A tyrosine on a beta strand is the landmark of this site, with an aspartate in the loop just after it and a stretch of largely hydrophobic helical surface nearby. The target is a DUF1249 domain-containing protein from a Gammaproteobacteria bacterium, and the design is a helical minibinder of 64 residues. All structures and outcomes here are computed, and none has been measured.

Target sequence: MLALTQVSRQLAPAMLLGNRPLGLGALIDVYERNYAFLWRLFGHALREPGWHVSHSPVNGELHIEVERRSAFTTVLRMTYLFPEEGDSEAEPDLIVNLYDDARVAEVVHWSQRYGTCCEAPGGFADCWRRNCVLGKWLQFLADSHHGPMQARTAGRPPF

Starting binder: DEAEKFKKKAEELKKSADGKGSSTRKFIARNVLMFIELAEKTKDPEEAKEQLKEIKKAIAKYLQ

Computed backbone of the complex, before any changes:
Amino acid sequence: MLALTQVSRQLAPAMLLGNRPLGLGALIDVYERNYAFLWRLFGHALREPGWHVSHSPVNGELHIEVERRSAFTTVLRMTYLFPEEGDSEAEPDLIVNLYDDARVAEVVHWSQRYGTCCEAPGGFADCWRRNCVLGKWLQFLADSHHGPMQARTAGRPPF
Amino acid sequence: DEAEKFKKKAEELKKSADGKGSSTRKFIARNVLMFIELAEKTKDPEEAKEQLKEIKKAIAKYLQ
């Protein structure tokens, strides 16, 4: 919770400080980097639909559910459970569409505990924020020394 | 002027029937429309011109 909340706040659009928003090219670069980063971190799991879990010795549990929506679109639902957190919302923390034919990833939802929920199409500021938060969150996961993703066949995801 | 051409192209692609890659093209078209709207609200003509150049590049790369 703390890392994503702090990252989201730090990524508030720079245009509020008189800076112009980055152009479409910058946003597309974010989509492309996130796609590559997701595959680098989760490659094997992204090929197997279903629920996967990974444990960090220093943080918590990463839960992902992989859905093959179509030949070119994969939906990734994710949540992170820190050891000192109780149960929270039933919704996943992040929902990401992977567009495999263009190799881009889009955050379509992230929970209110990580900032503003963005289920509806938002403006540039919301789109920029939620997709940059994914990038920072993936870096947090990379730094958390997670073990291999393990498929789960019993029970249900915590979202 | 040129923004209007891109807007019409993006709207057409957004409305197109589903096919291979249609979800990706709708996603990109939605982003193009978002930036056309930003460019239309921009007071600085040079900034608007730069944004339209980026829109043109994205259309060429993803909406062929």

The binder's second helix runs from that tyrosine, the target's Tyr99, past its Tyr31 to its Phe124. The binder's third helix meets the target's Leu24, Ile28 and Glu32. Each variant mutates the binder and is compared with the parent, the best design so far.

Serine in place of Thr24, in the second helix, is predicted to be helpful. Both side chains hydrogen-bond to the target's Asp101 and touch its Tyr99, but threonine also presses against the aspartate. The hydroxyl may sit more comfortably without the extra methyl group. This variant becomes the parent.

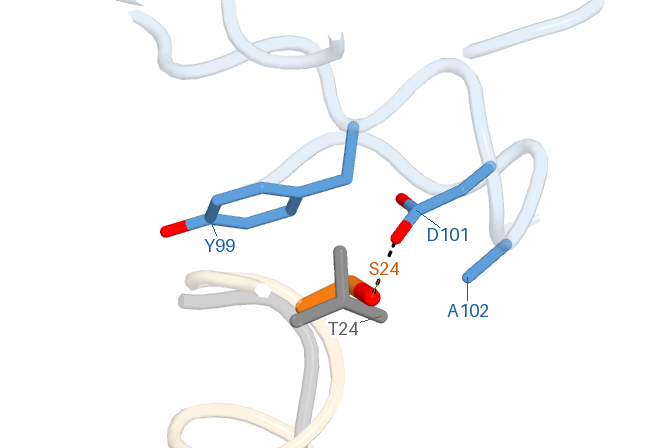
Serine (orange, new) in place of Thr24 (gray, old), with the target's Tyr99, Asp101 and Ala102 in blue. These views use one predicted model apiece and draw its polar contacts as dashes; some don't hold up in repeat predictions, and the text doesn't count them.

Tyrosine in place of Phe35, together with histidine in place of Tyr62, gives a poorer predicted binder. Phe35, in the second helix, rests on the target's Gly23, Leu24, Leu27 and Phe124, and the more polar tyrosine loses Leu27. In the third helix, histidine keeps the target's Ile28 but gives up Ala102, Val104 and a hydrogen bond to Glu32. The binder's Lys61 also loses its salt bridge to that glutamate. Either mutation could be responsible.

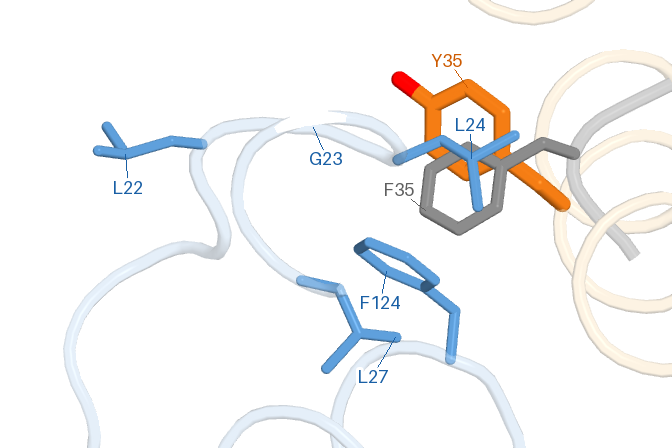
Tyrosine in place of Phe35, beside the target's Gly23, Leu24, Leu27 and Phe124.

With alanine in place of Ser24 and valine in place of Phe35, the design is expected to be a weaker binder. Alanine has no hydroxyl to offer the target's Asp101, and valine reaches the target's Leu24 and Phe124 but not Gly23 or Leu27. The two costs cannot be separated here.

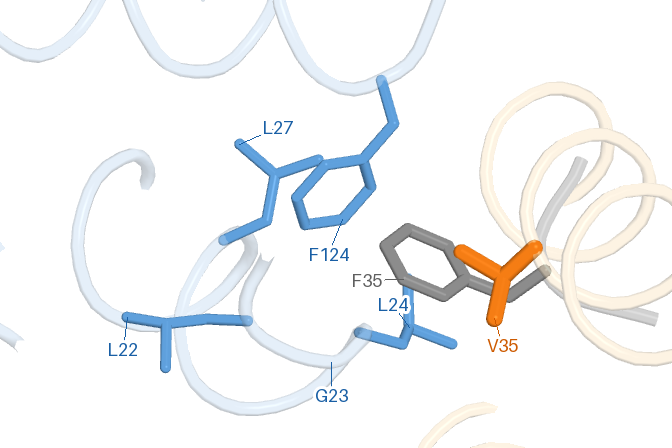
Valine in place of Phe35, near the target's Gly23, Leu24, Leu27 and Phe124.

Alanine in place of Glu47 and arginine in place of Ala58, both in the third helix, are together predicted to be very harmful. Position 47 lets go of the target's Pro21. Where Ala58 only grazes the target, arginine forms salt bridges with its Asp29 and Glu32, touches Ile28 and hydrogen-bonds to the Gly25 backbone. Meanwhile, the binder's Glu54 loses its hydrogen bonds to the backbone of the target's Leu24 and Gly25. The long arginine may be displacing the helix, a reminder that new salt bridges need not improve an interface.

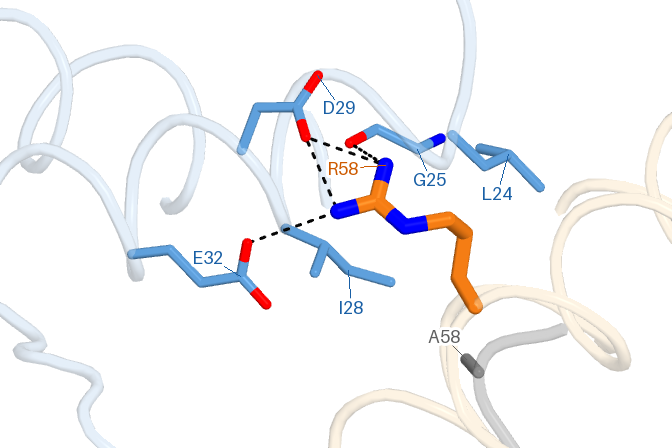
Arginine in place of Ala58, with the target's Gly25, Ile28, Asp29 and Glu32.

A variant with methionine in place of Asn31 and tyrosine in place of Met34 is a far poorer predicted binder. In the parent's second helix, Asn31 hydrogen-bonds to the target's Tyr31, and Met34 lies against its Gly123 and Phe124. The variant cannot be placed on the target with confidence, so there are no new contacts to interpret.

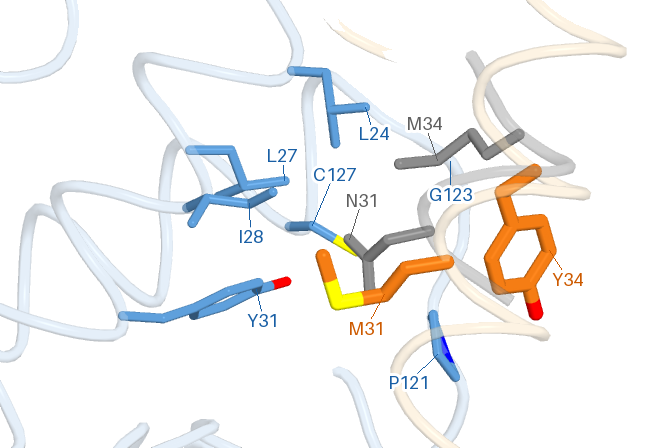
Methionine in place of Asn31 and tyrosine in place of Met34, with the target's Tyr31, Gly123 and Cys127.

Valine in place of Ala58 is predicted to be harmless. It makes fuller contact with the target's Leu24 and Ile28, so there appears to be room for a small hydrophobic group. The added packing brings no clear gain, and the parent stays.

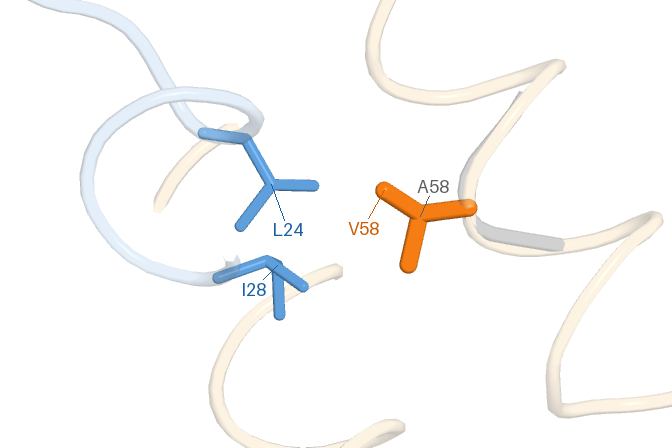
Valine in place of Ala58, beside the target's Leu24 and Ile28.

Threonine in place of Ser24, combined with valine in place of Leu38, is expected to make a much weaker binder. Threonine restores the less favorable starting arrangement at the target's Asp101. Valine, in the second helix, still touches the target's Phe124, but the binder's Phe35 loses the target's Leu27. The drop is larger than the earlier difference between threonine and serine, which suggests that a short, beta-branched residue also suits position 38 poorly.

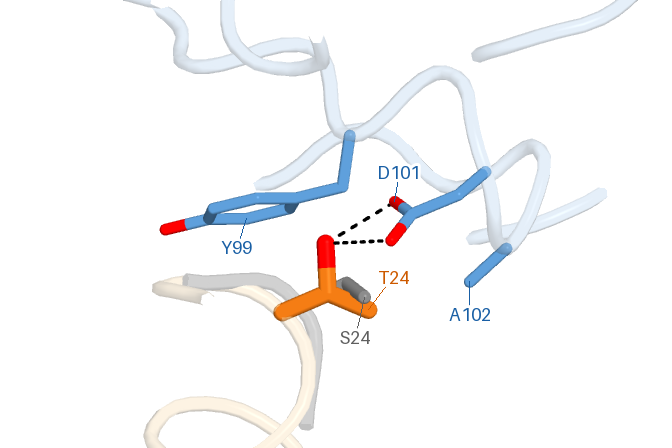
Threonine in place of Ser24, near the target's Tyr99, Asp101 and Ala102.

Valine in place of Phe35 with isoleucine in place of Gln51 is predicted to be harmful. Valine again loses the target's Gly23 and Leu27, while position 51, in the third helix, has no lasting contact with either side chain. Two poorer variants now share Val35, which casts suspicion on it, although neither tests it alone.

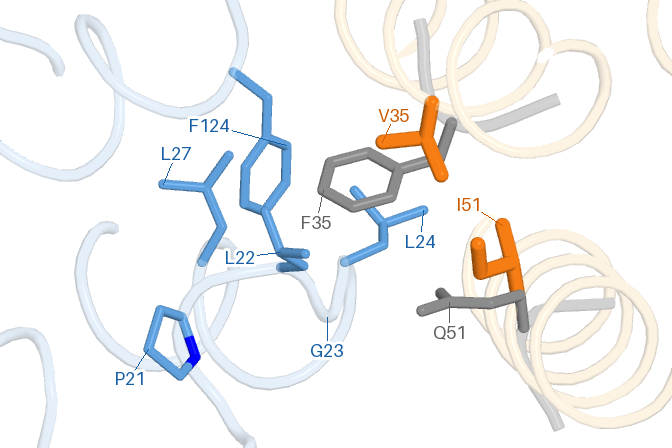
Valine in place of Phe35 and isoleucine in place of Gln51, with the target's Pro21, Gly23, Leu24, Leu27 and Phe124.

Arginine in place of Ser23 and methionine in place of Leu38 yield a better predicted binder. Early in the second helix, serine touches only the target's Tyr99, whereas arginine extends over its Arg69 and Thr73 as well. The broader packing may outweigh the repulsion between the two arginines. Methionine keeps the contact with the target's Phe124, and the binder's Lys20 settles against the target's Phe72. The mutations share the credit, and both pass into the new parent.

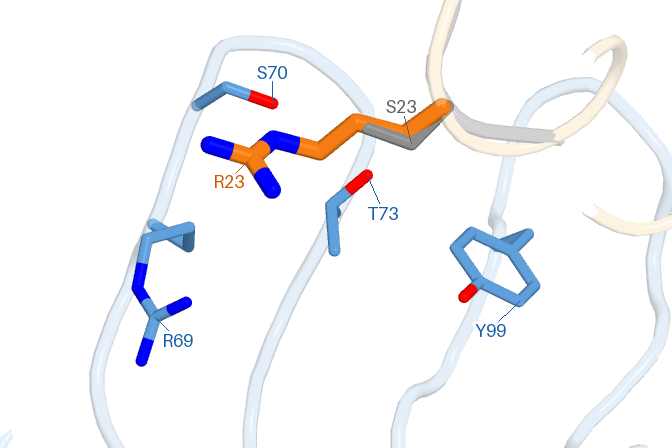
Arginine in place of Ser23, with the target's Arg69, Ser70, Thr73 and Tyr99.

The variant with leucine in place of Lys14 and alanine in place of Phe35 is expected to be a stronger binder. Position 14, in the first helix, stays clear of the target, and alanine keeps only the target's Leu24 from the phenylalanine's contacts. Elsewhere, the binder's Arg23 gains a hydrogen bond to the target's Ser70, and its Met34 reaches the target's Cys127. Smaller size alone is a poor explanation, given the valine variants. Alanine favors helices more than valine does, and leucine may steady the fold, but the contacts do not settle the cause. Both mutations are carried forward.

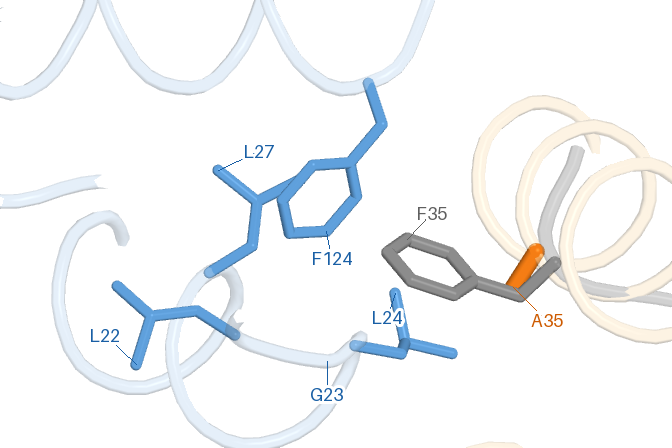
Alanine in place of Phe35, near the target's Gly23, Leu24, Leu27 and Phe124.

Methionine in place of Asn31, this time alone, is predicted to be harmless. It gives up the hydrogen bond to the target's Tyr31 but still lies against the ring, and it takes over the contact with the target's Cys127 from the binder's Met34. The mutation is not kept. Its tolerance points to Tyr34 as the likelier problem in the earlier pair, though the parent has changed since then.

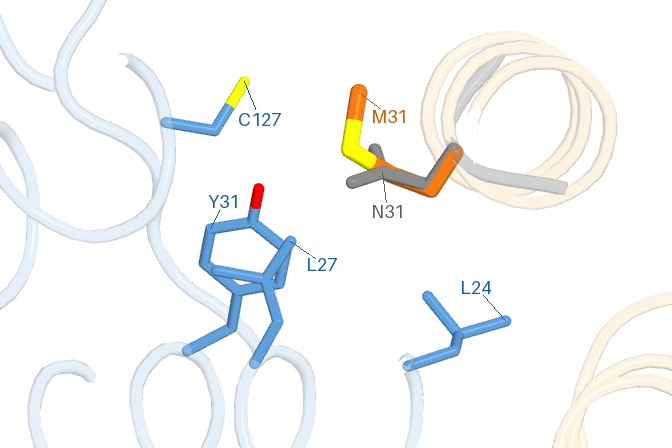
Methionine in place of Asn31, beside the target's Tyr31 and Cys127.

Aspartate in place of Phe27 and glutamine in place of Arg30, both in the second helix, make a much poorer predicted binder. Phe27 nestles among the target's Tyr31, Tyr99, Val104 and Glu106. Aspartate keeps only Tyr99 and brings a negative charge close to Glu106, just as glutamine removes the salt bridge to that residue. The binder's Arg23 also loses the target's Ser70 and Thr73. A largely nonpolar pocket with an acidic edge is probably a bad home for a carboxylate.

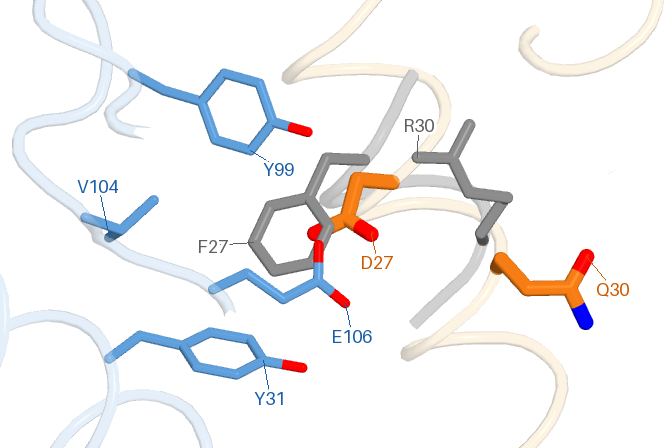
Aspartate in place of Phe27 and glutamine in place of Arg30, with the target's Tyr31, Tyr99, Val104 and Glu106.

Lysine in place of Arg30 is expected to be neither a stronger nor a weaker binder, and the parent is retained. Lysine keeps the charge but forms no lasting salt bridge with the target's Glu106. That bridge therefore seems dispensable, which suggests that replacing Phe27 does most of the damage in the previous variant.

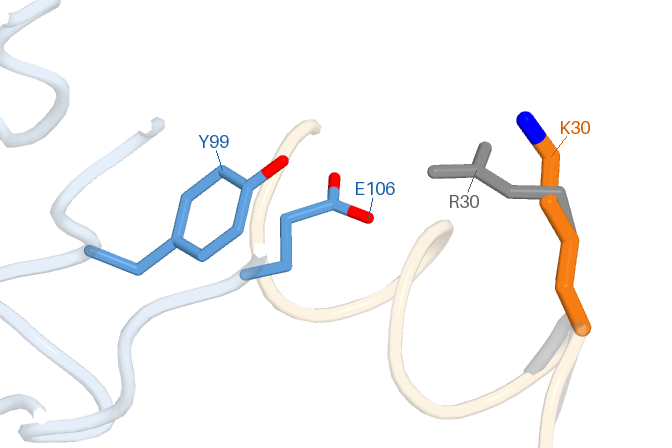
Lysine in place of Arg30, near the target's Tyr99 and Glu106.

Leucine in place of Glu50 with methionine in place of Lys61, in the third helix, is predicted to be harmless. Position 50 only brushes the target's Arg20 either way. Methionine drops the salt bridge to the target's Glu32, and the binder's Tyr62 slips off the target's Val104. This ion pair also appears to contribute little, perhaps because water competes for it. Neither mutation is adopted.

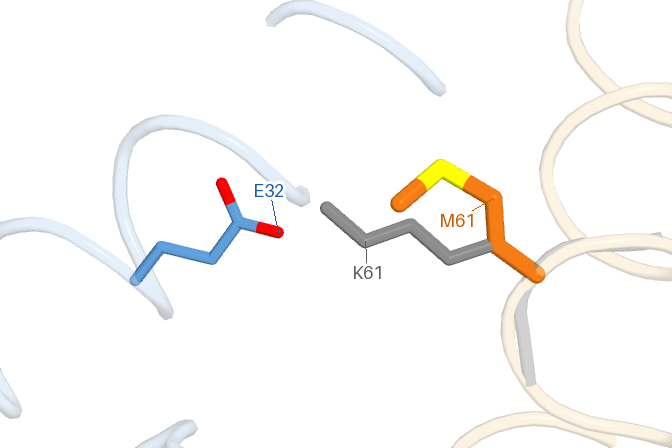
Methionine in place of Lys61, with the target's Glu32.

Glutamine in place of Glu54 gives an equally good predicted binder, so the parent stands. Both side chains lie on the target's Gly23 and hydrogen-bond to the backbone of its Leu24 and Gly25, where a helix begins and amide groups are left unpaired. Capping these groups seems to call for an acceptor, which need not be charged.

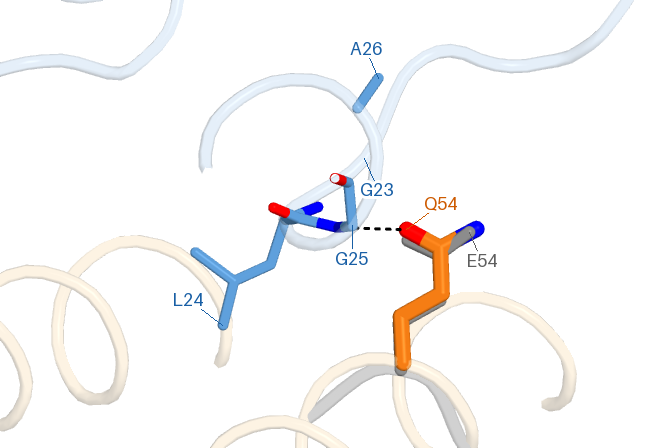
Glutamine in place of Glu54, beside the target's Gly23, Leu24 and Gly25.

Arginine in place of Glu47 and leucine in place of Glu50 are predicted to be harmless, and they are not retained. Arginine loses the target's Pro21 and approaches the like charge of its Arg20, while leucine makes no lasting contact. This edge looks permissive, which makes Arg58 the likelier source of harm in the earlier variant that also changed Glu47.

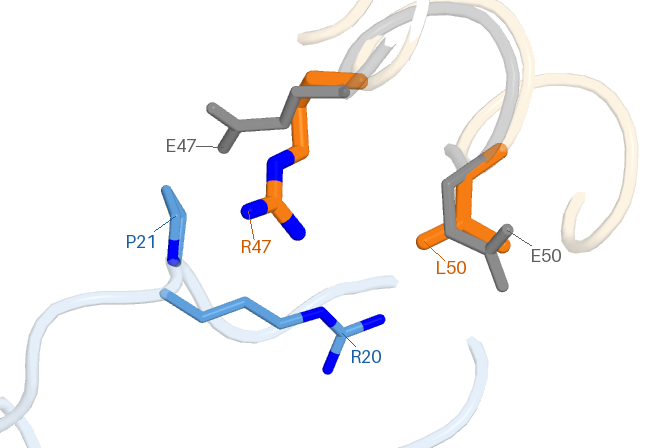
Arginine in place of Glu47 and leucine in place of Glu50, near the target's Arg20 and Pro21.

The best design overall carries leucine in place of Lys14, arginine in place of Ser23, serine in place of Thr24, alanine in place of Phe35 and methionine in place of Leu38. It is expected to be a much stronger binder than the starting design, and its interface is modelled with confidence.

Final binder: DEAEKFKKKAEELLKSADGKGSRSRKFIARNVLMAIEMAEKTKDPEEAKEQLKEIKKAIAKYLQ

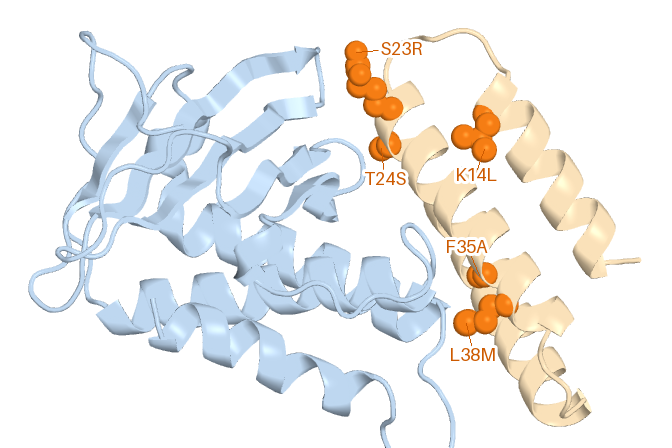
The final complex, with the target in pale blue, the binder in pale orange and the side chains that differ from the start as orange spheres.

The predictions favor a binder whose second helix carries the interface. They favor an aromatic ring at binder position 27, between the target's Tyr31 and Tyr99, and a small hydroxyl at 24, facing the target's Asp101. The best design also has a long arginine at 23 across the target's strands, flexible methionines at 34 and 38 against the target's Phe124, and alanine at 35, although none of these is tested alone. In the third helix, it keeps a hydrogen-bond acceptor at 54, a small side chain at 58 and a tyrosine at 62.

The salt bridges from binder positions 30 and 61 appear optional, and positions 31, 47 and 50 tolerate change. The predictions argue against threonine at 24 and, on the evidence of paired mutations, against an acid at 27, a bulky ring at 34, valine at 35 or 38, and arginine at 58.